# Reshaping a minibinder against ribosomal protein mL53

The target is large ribosomal subunit protein mL53 from Clupeocephala.

Target sequence: MAASRGAVVLKTVKKIIVQFCPFESNVRSTREFLIVVGSEKARATNMNCEVITEVKHDRSEPTIDITFLDGERLLMKGSKLTTQELLSALQTRCSAKDPQAKAGDKK

Starting binder: NFVEEFLNQDFDLSSKEKVKDFFYKAQKTFLNMILKYPKGTSFKFYLRKLDRITDYYKEAMDNFPEVDLKEIQKKVKEEIKELYDLKMNQ

The two are predicted to dock like this:
Amino acid sequence: MAASRGAVVLKTVKKIIVQFCPFESNVRSTREFLIVVGSEKARATNMNCEVITEVKHDRSEPTIDITFLDGERLLMKGSKLTTQELLSALQTRCSAKDPQAKAGDKK
Amino acid sequence: NFVEEFLNQDFDLSSKEKVKDFFYKAQKTFLNMILKYPKGTSFKFYLRKLDRITDYYKEAMDNFPEVDLKEIQKKVKEEIKELYDLKMNQ
């Protein structure tokens, strides 16, 4: 619910790879993160950002692997983080890389 | 078209492993569909369908083999087809 209220700006992001095993108990936030960053609104902020999902069944831990345009990588393990925590981590990095992106980030 | 391939495939659900394979493919199909065709529906609508697919998974696995797996396959495909039809009618 709260995760869908925040505008996600992907301007400085090159690629997002979201991996999870959908039937494990620890995947809700990672799956919700994927839906938010893959949404029409998010994709419109950067039509060149590649959003990829890997749906697995090997019991691997859910991961979100983000490559920024400047080459920085952010790896998040979603098993213990809420959707809002995951989205905030992404947006904090995006805001730091683009001074103008702060217009959409209200704290 | 990967959605149509999924919908037209008749899955063998004769073991828990095959049931898991079907549901992994269903989740993969659903998520790749929303990434490829992002227009036209809401975050809440997607989450509701994913929750229903997860509930069907739990029903199939918790009650295997004494559950109607053909009916469960049909219901999961209906959830995916409903979304696909909405995306294709945009």

All binding effects here are estimated from computed structures, and none has been tested experimentally.

## Binder helix 3 and the loop before it

Round 1. Does T54Q weaken or strengthen binding to the target?

Prediction: It weakens binding greatly. Binder T54, in helix 3, only grazes target R31, and the glutamine variant cannot be placed reliably on the target. The longer side chain may lack room. The starting design remains the baseline.

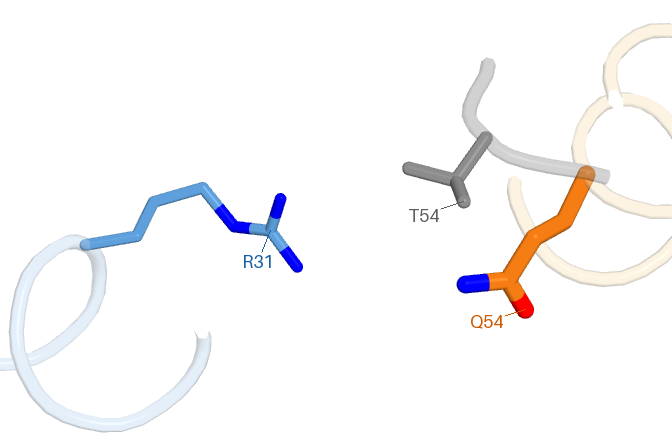
T54Q is overlaid on the baseline pose near target R31, with the old side chain gray, the new one orange and target residues blue. Here and below, any dashes link polar atoms that lie close in one sampled model; the description keeps to bonds found in a majority of the models.

Round 2. Does P38H improve binding, or is it a liability?

Prediction: It's a liability. Both proline and histidine at this loop position rest against target E40, so the contacts don't explain the loss. Proline's rigidity may help shape the loop.

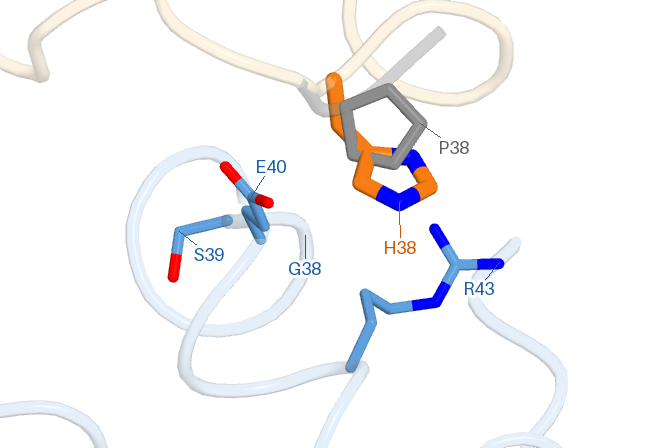
P38H is shown with target G38, S39, E40 and R43.

Round 3. In which direction does P38R push binding?

Prediction: Downward. Arginine keeps proline's contact with target E40 but also meets target R43, bringing positive charges together. Binder L35 loses its backbone hydrogen bond to that same R43. Repulsion may add to the cost of giving up proline.

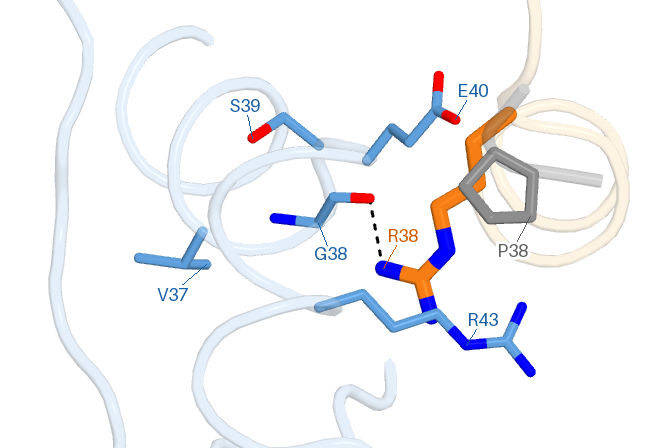
P38R appears beside the target stretch V37 to E40, and R43.

## Across the binder's helices

Round 4. Could you tell me whether L83F loses or gains affinity relative to the baseline?

Prediction: It loses affinity. Neither leucine nor phenylalanine at this helix 4 position makes lasting contact with the target, yet the binder sits differently. The effect is presumably indirect, perhaps through the binder's own packing.

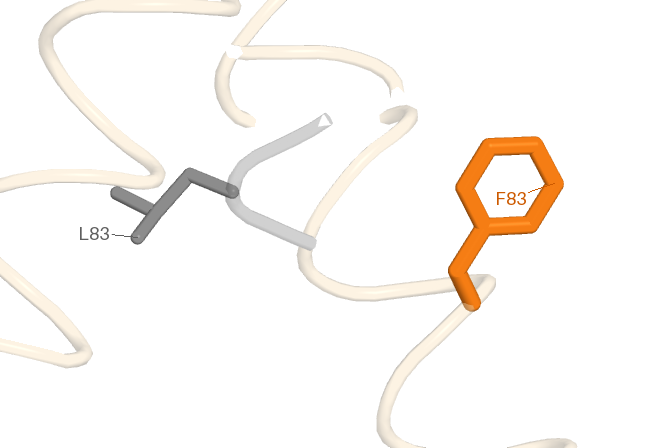
L83F is shown with the old binder overlaid on the new pose and no target residue close enough to draw.

Round 5. What is the verdict on F23K/L50V: a help, a hindrance, or neither?

Prediction: A major hindrance. In the baseline, binder F23 in helix 2 lies against the target's own F23, and binder L50 in helix 3 against target R31. The variant has no dependable placement. Putting a charge in place of a ring or shortening the leucine could each cost nonpolar contact, and their effects can't be separated.

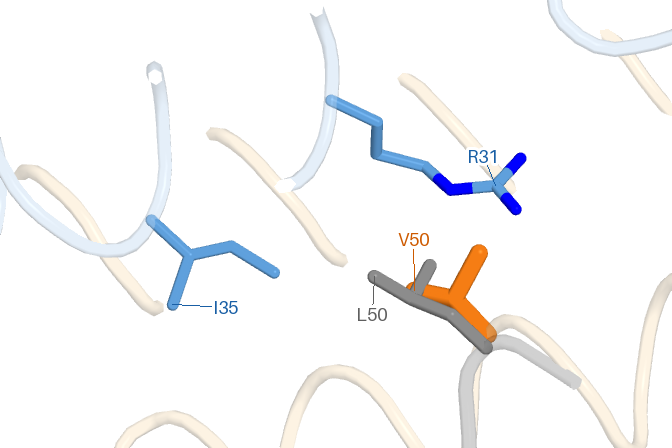
L50V is overlaid on the baseline pose beside target R31 and I35.

Round 6. Does K28V/L31Y weaken or strengthen binding?

Prediction: Neither; it's steady. In helix 2, binder position 28 still touches target V55, and position 31 still touches target F20 and L34. This suggests that lysine serves through its carbon chain and that position 31 has room for a ring. The pair is not carried forward.

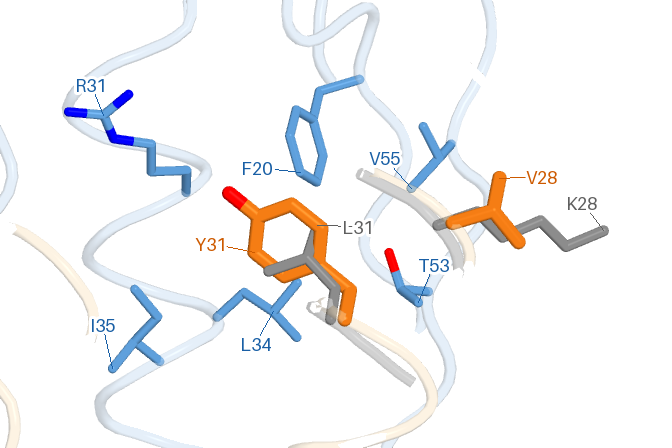
K28V and L31Y appear among target residues including F20, L34 and V55.

Round 7. Does L35I improve binding, or is it a liability?

Prediction: It's a liability. Binder L35, in helix 2, nestles among target L34, V51, I52 and T53. Isoleucine retains the backbone hydrogen bond to target R43 but loses touch with I52. Branching nearer the backbone seems to fit this largely nonpolar patch less well.

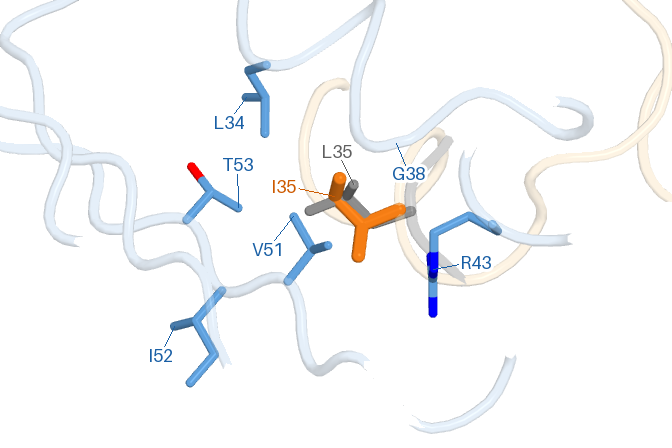
L35I is shown with target L34, R43, V51, I52 and T53.

Round 8. In which direction does E17K push binding?

Prediction: Nowhere; it stays about level. Neither side chain at this helix 2 position engages the target consistently, which probably explains why reversing the charge matters little. The baseline keeps E17.

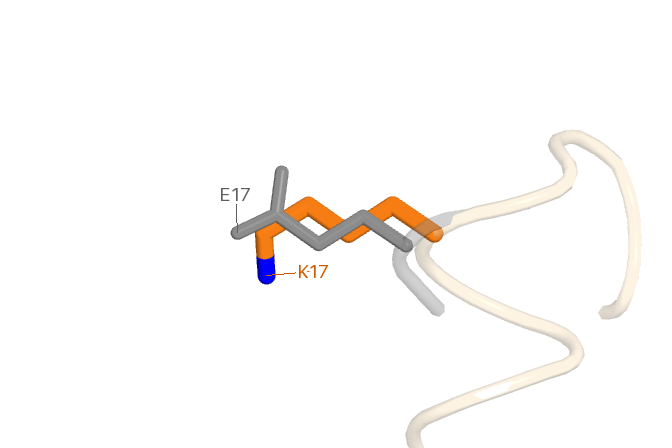
E17K is shown with no target residue near enough to draw.

Round 9. Would you tell me whether F43W loses or gains affinity?

Prediction: It loses a great deal. Binder F43, in helix 3, lies across E32, I35 and V36 of a target helix. With tryptophan, no trustworthy arrangement of the complex emerges. The double ring may be too bulky here.

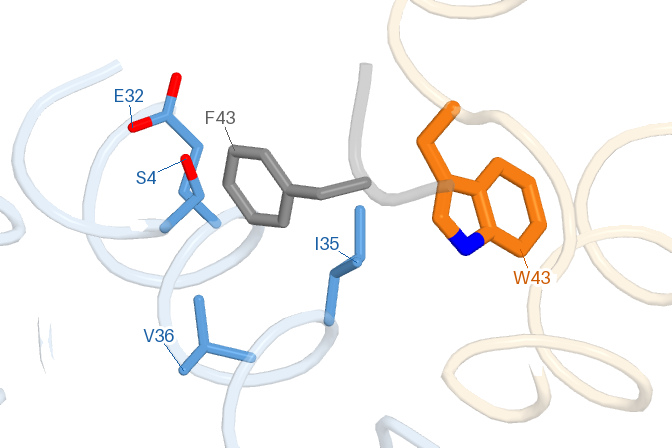
F43W is overlaid on the baseline pose near target S4, E32, I35 and V36.

## The binder's loop and its flanking helices

Round 10. Is F23V/P38D a help, a hindrance, or neither for binding?

Prediction: A severe hindrance. Binder F23 and P38 originally meet target F23 and E40, respectively, but the variant's placement is uncertain. Valine removes an aromatic ring, while aspartate may loosen the loop and repel E40. Either edit could be responsible.

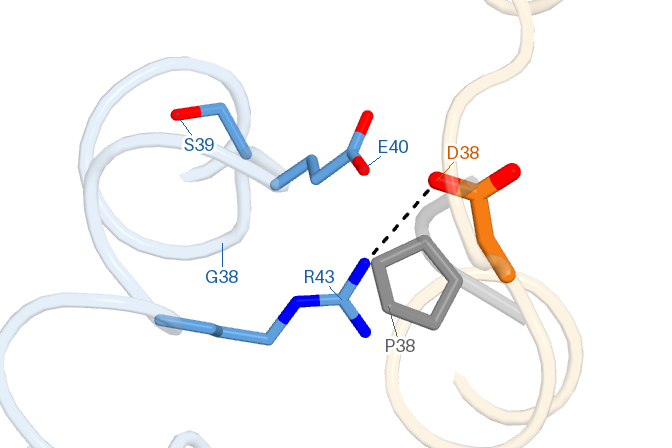
P38D appears with target G38, S39, E40 and R43.

Round 11. Does Y57F weaken or strengthen binding?

Prediction: Neither; it holds steady. Either ring at this helix 3 position leans on target F23, so the tyrosine hydroxyl appears dispensable. The baseline keeps Y57.

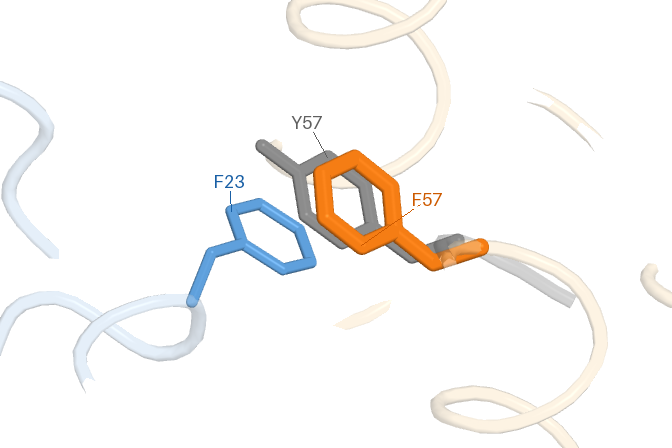
Y57F is shown beside target F23.

Round 12. Does K39R/L50Y improve binding, or is it a liability?

Prediction: It's a serious liability. Binder K39 touches target E40 and binder L50 touches target R31 in the baseline, whereas the variant finds no convincing fit. Arginine preserves the charge, making tyrosine's bulk a plausible cause, though neither edit is tested alone.

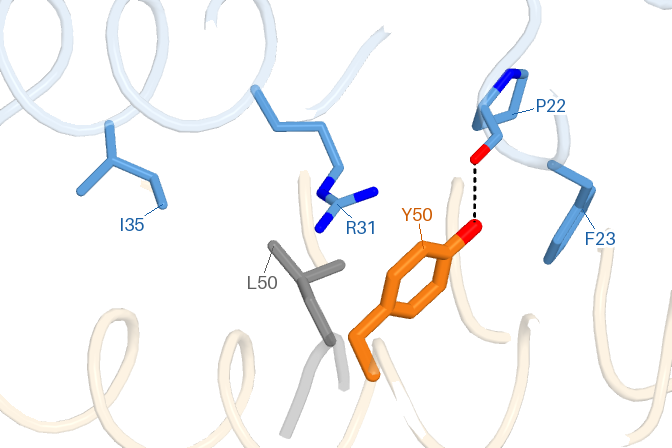
L50Y appears with target P22, F23, R31 and I35.

Round 13. In which direction does L35E push binding?

Prediction: Sharply downward. Leucine's fit against target L34, V51, I52 and T53 gives way to a complex too uncertain to interpret. Burying a carboxylate in this patch would probably be costly.

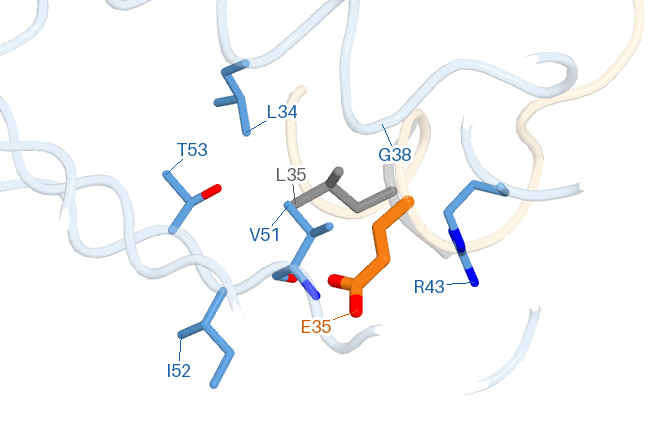
L35E is shown with target L34, R43, V51, I52 and T53.

Round 14. Could you say whether Y46I loses or gains affinity relative to the baseline?

Prediction: It gains affinity. This helix 3 position touches target I35 before and after, so its contacts alone don't explain the gain. A compact aliphatic side chain may sit better against that isoleucine. Y46I joins the baseline.

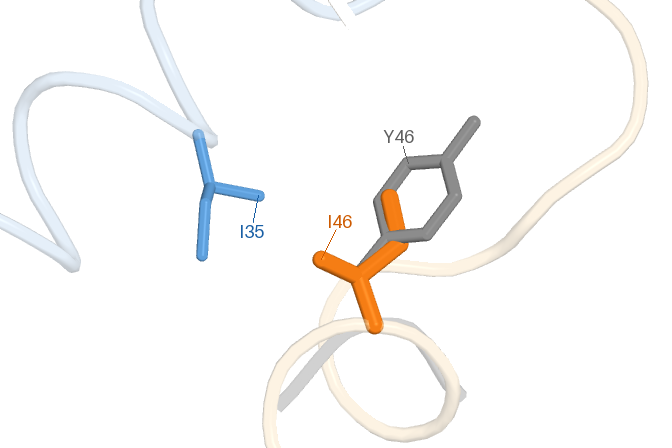
Y46I appears beside target I35.

Round 15. What is your verdict on K39H/I46Y: a help, a hindrance, or neither?

Prediction: A large hindrance. Histidine only brushes target E40, where lysine rested against it. The restored tyrosine still meets target I35, but binder D51 loses a salt bridge to target R28. Undoing Y46I probably explains part of the loss, and removing a positive charge near E40 may add to it. The baseline keeps K39 and I46.

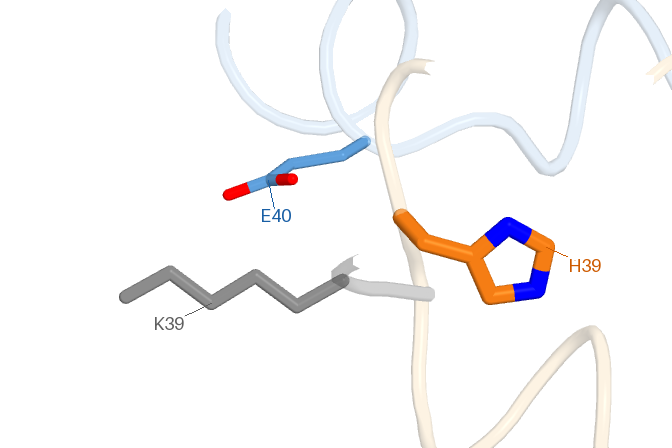
K39H is shown beside target E40.

## Around the target's loops

Round 16. Does Q27M weaken or strengthen binding?

Prediction: It weakens binding greatly. Binder Q27, in helix 2, sits against target P22 and F23, and the methionine variant cannot be positioned with confidence. Glutamine's shape or polar tip may matter despite those nonpolar neighbors, but the contacts don't reveal why.

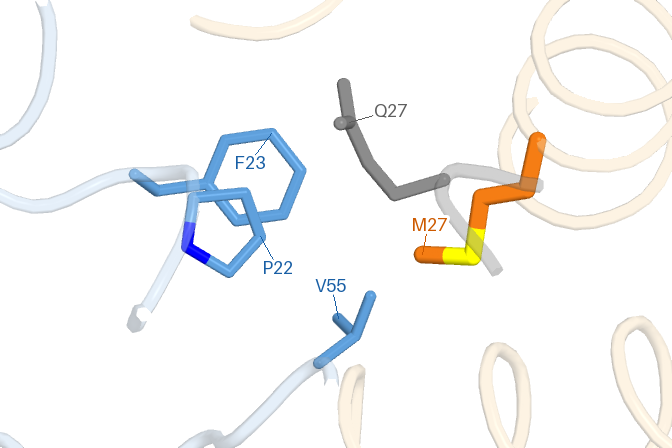
Q27M is overlaid on the baseline pose near target P22, F23 and V55.

Round 17. Does K20E/F43E improve binding, or is it a liability?

Prediction: It improves binding. In helix 2, binder K20 has no stable target partner, whereas E20 touches target H57 and hydrogen bonds to it. Binder E43 keeps phenylalanine's contacts with target I35 and V36 and trades target E32 for S39. Glutamate's slim, flexible chain may preserve packing while turning its charge away from E32. Neither edit can be credited alone, and both join the baseline.

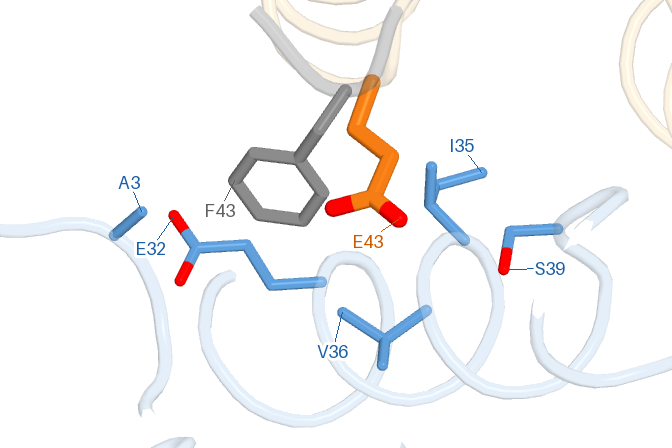
F43E appears with target A3, E32, I35, V36 and S39.

Round 18. In which direction does F23L/Y24R push binding?

Prediction: Steeply downward. Leucine still reaches target F23, but arginine retains only H57 of tyrosine's target partners V55, K56 and H57. Binder L35 loses target I52, and binder T54 leaves target F23 while gaining a hydrogen bond to target R31. One or both rings may help seat helix 2. The edits are dropped.

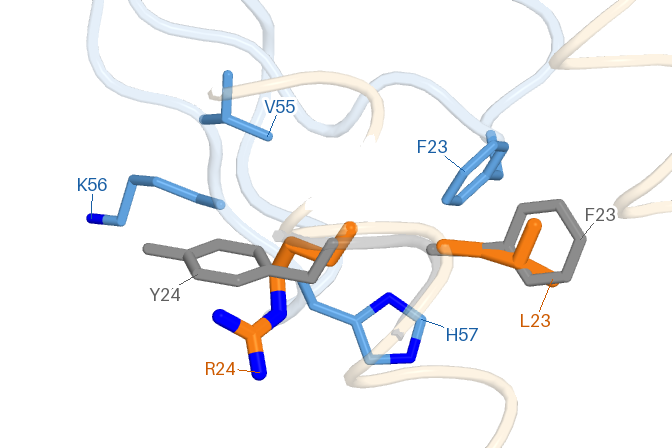
F23L and Y24R are shown with target F23, V55, K56 and H57.

## The whole interface

The best design carries K20E/F43E/Y46I and is predicted to bind far better than the start, in a confidently modeled complex.

Final binder: NFVEEFLNQDFDLSSKEKVEDFFYKAQKTFLNMILKYPKGTSEKFILRKLDRITDYYKEAMDNFPEVDLKEIQKKVKEEIKELYDLKMNQ

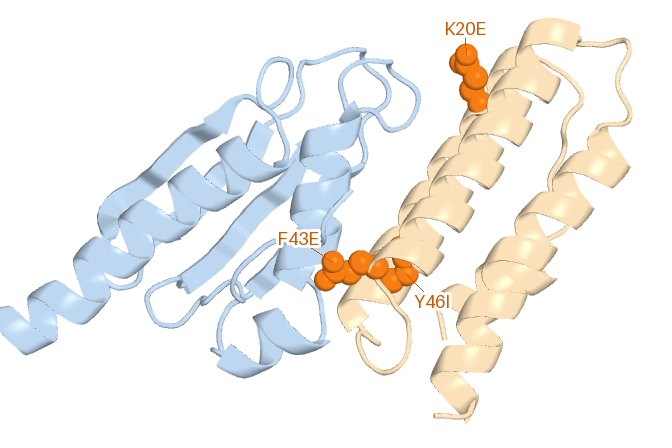
The final complex shows the target in pale blue and the binder in pale orange, with side chains that differ from the start as orange spheres.

What does this target want from a binder?

Along binder helix 2, the predictions favor leucine at 35 for the target's L34 and V51 to T53 patch, and glutamine at 27 beside target P22 and F23. They also favor keeping the rings at binder 23 and 24, facing target F23 and V55 to H57, though that evidence comes from paired edits. In the binder's loop, they favor proline at 38 and probably lysine at 39, next to target E40.

On helix 3, they favor isoleucine over tyrosine at 46 against target I35, threonine at 54, either tested ring at 57 and, less certainly, leucine at 50. Binder D51 forms salt bridges with target R28 and R31 in the final model. Glutamates at binder 20 and 43 are favored together, reaching target H57 and S39.

The predictions argue against charge or altered branching at binder 35, replacing P38, methionine at 27, and added bulk at 43, 54 or even the noncontacting position 83.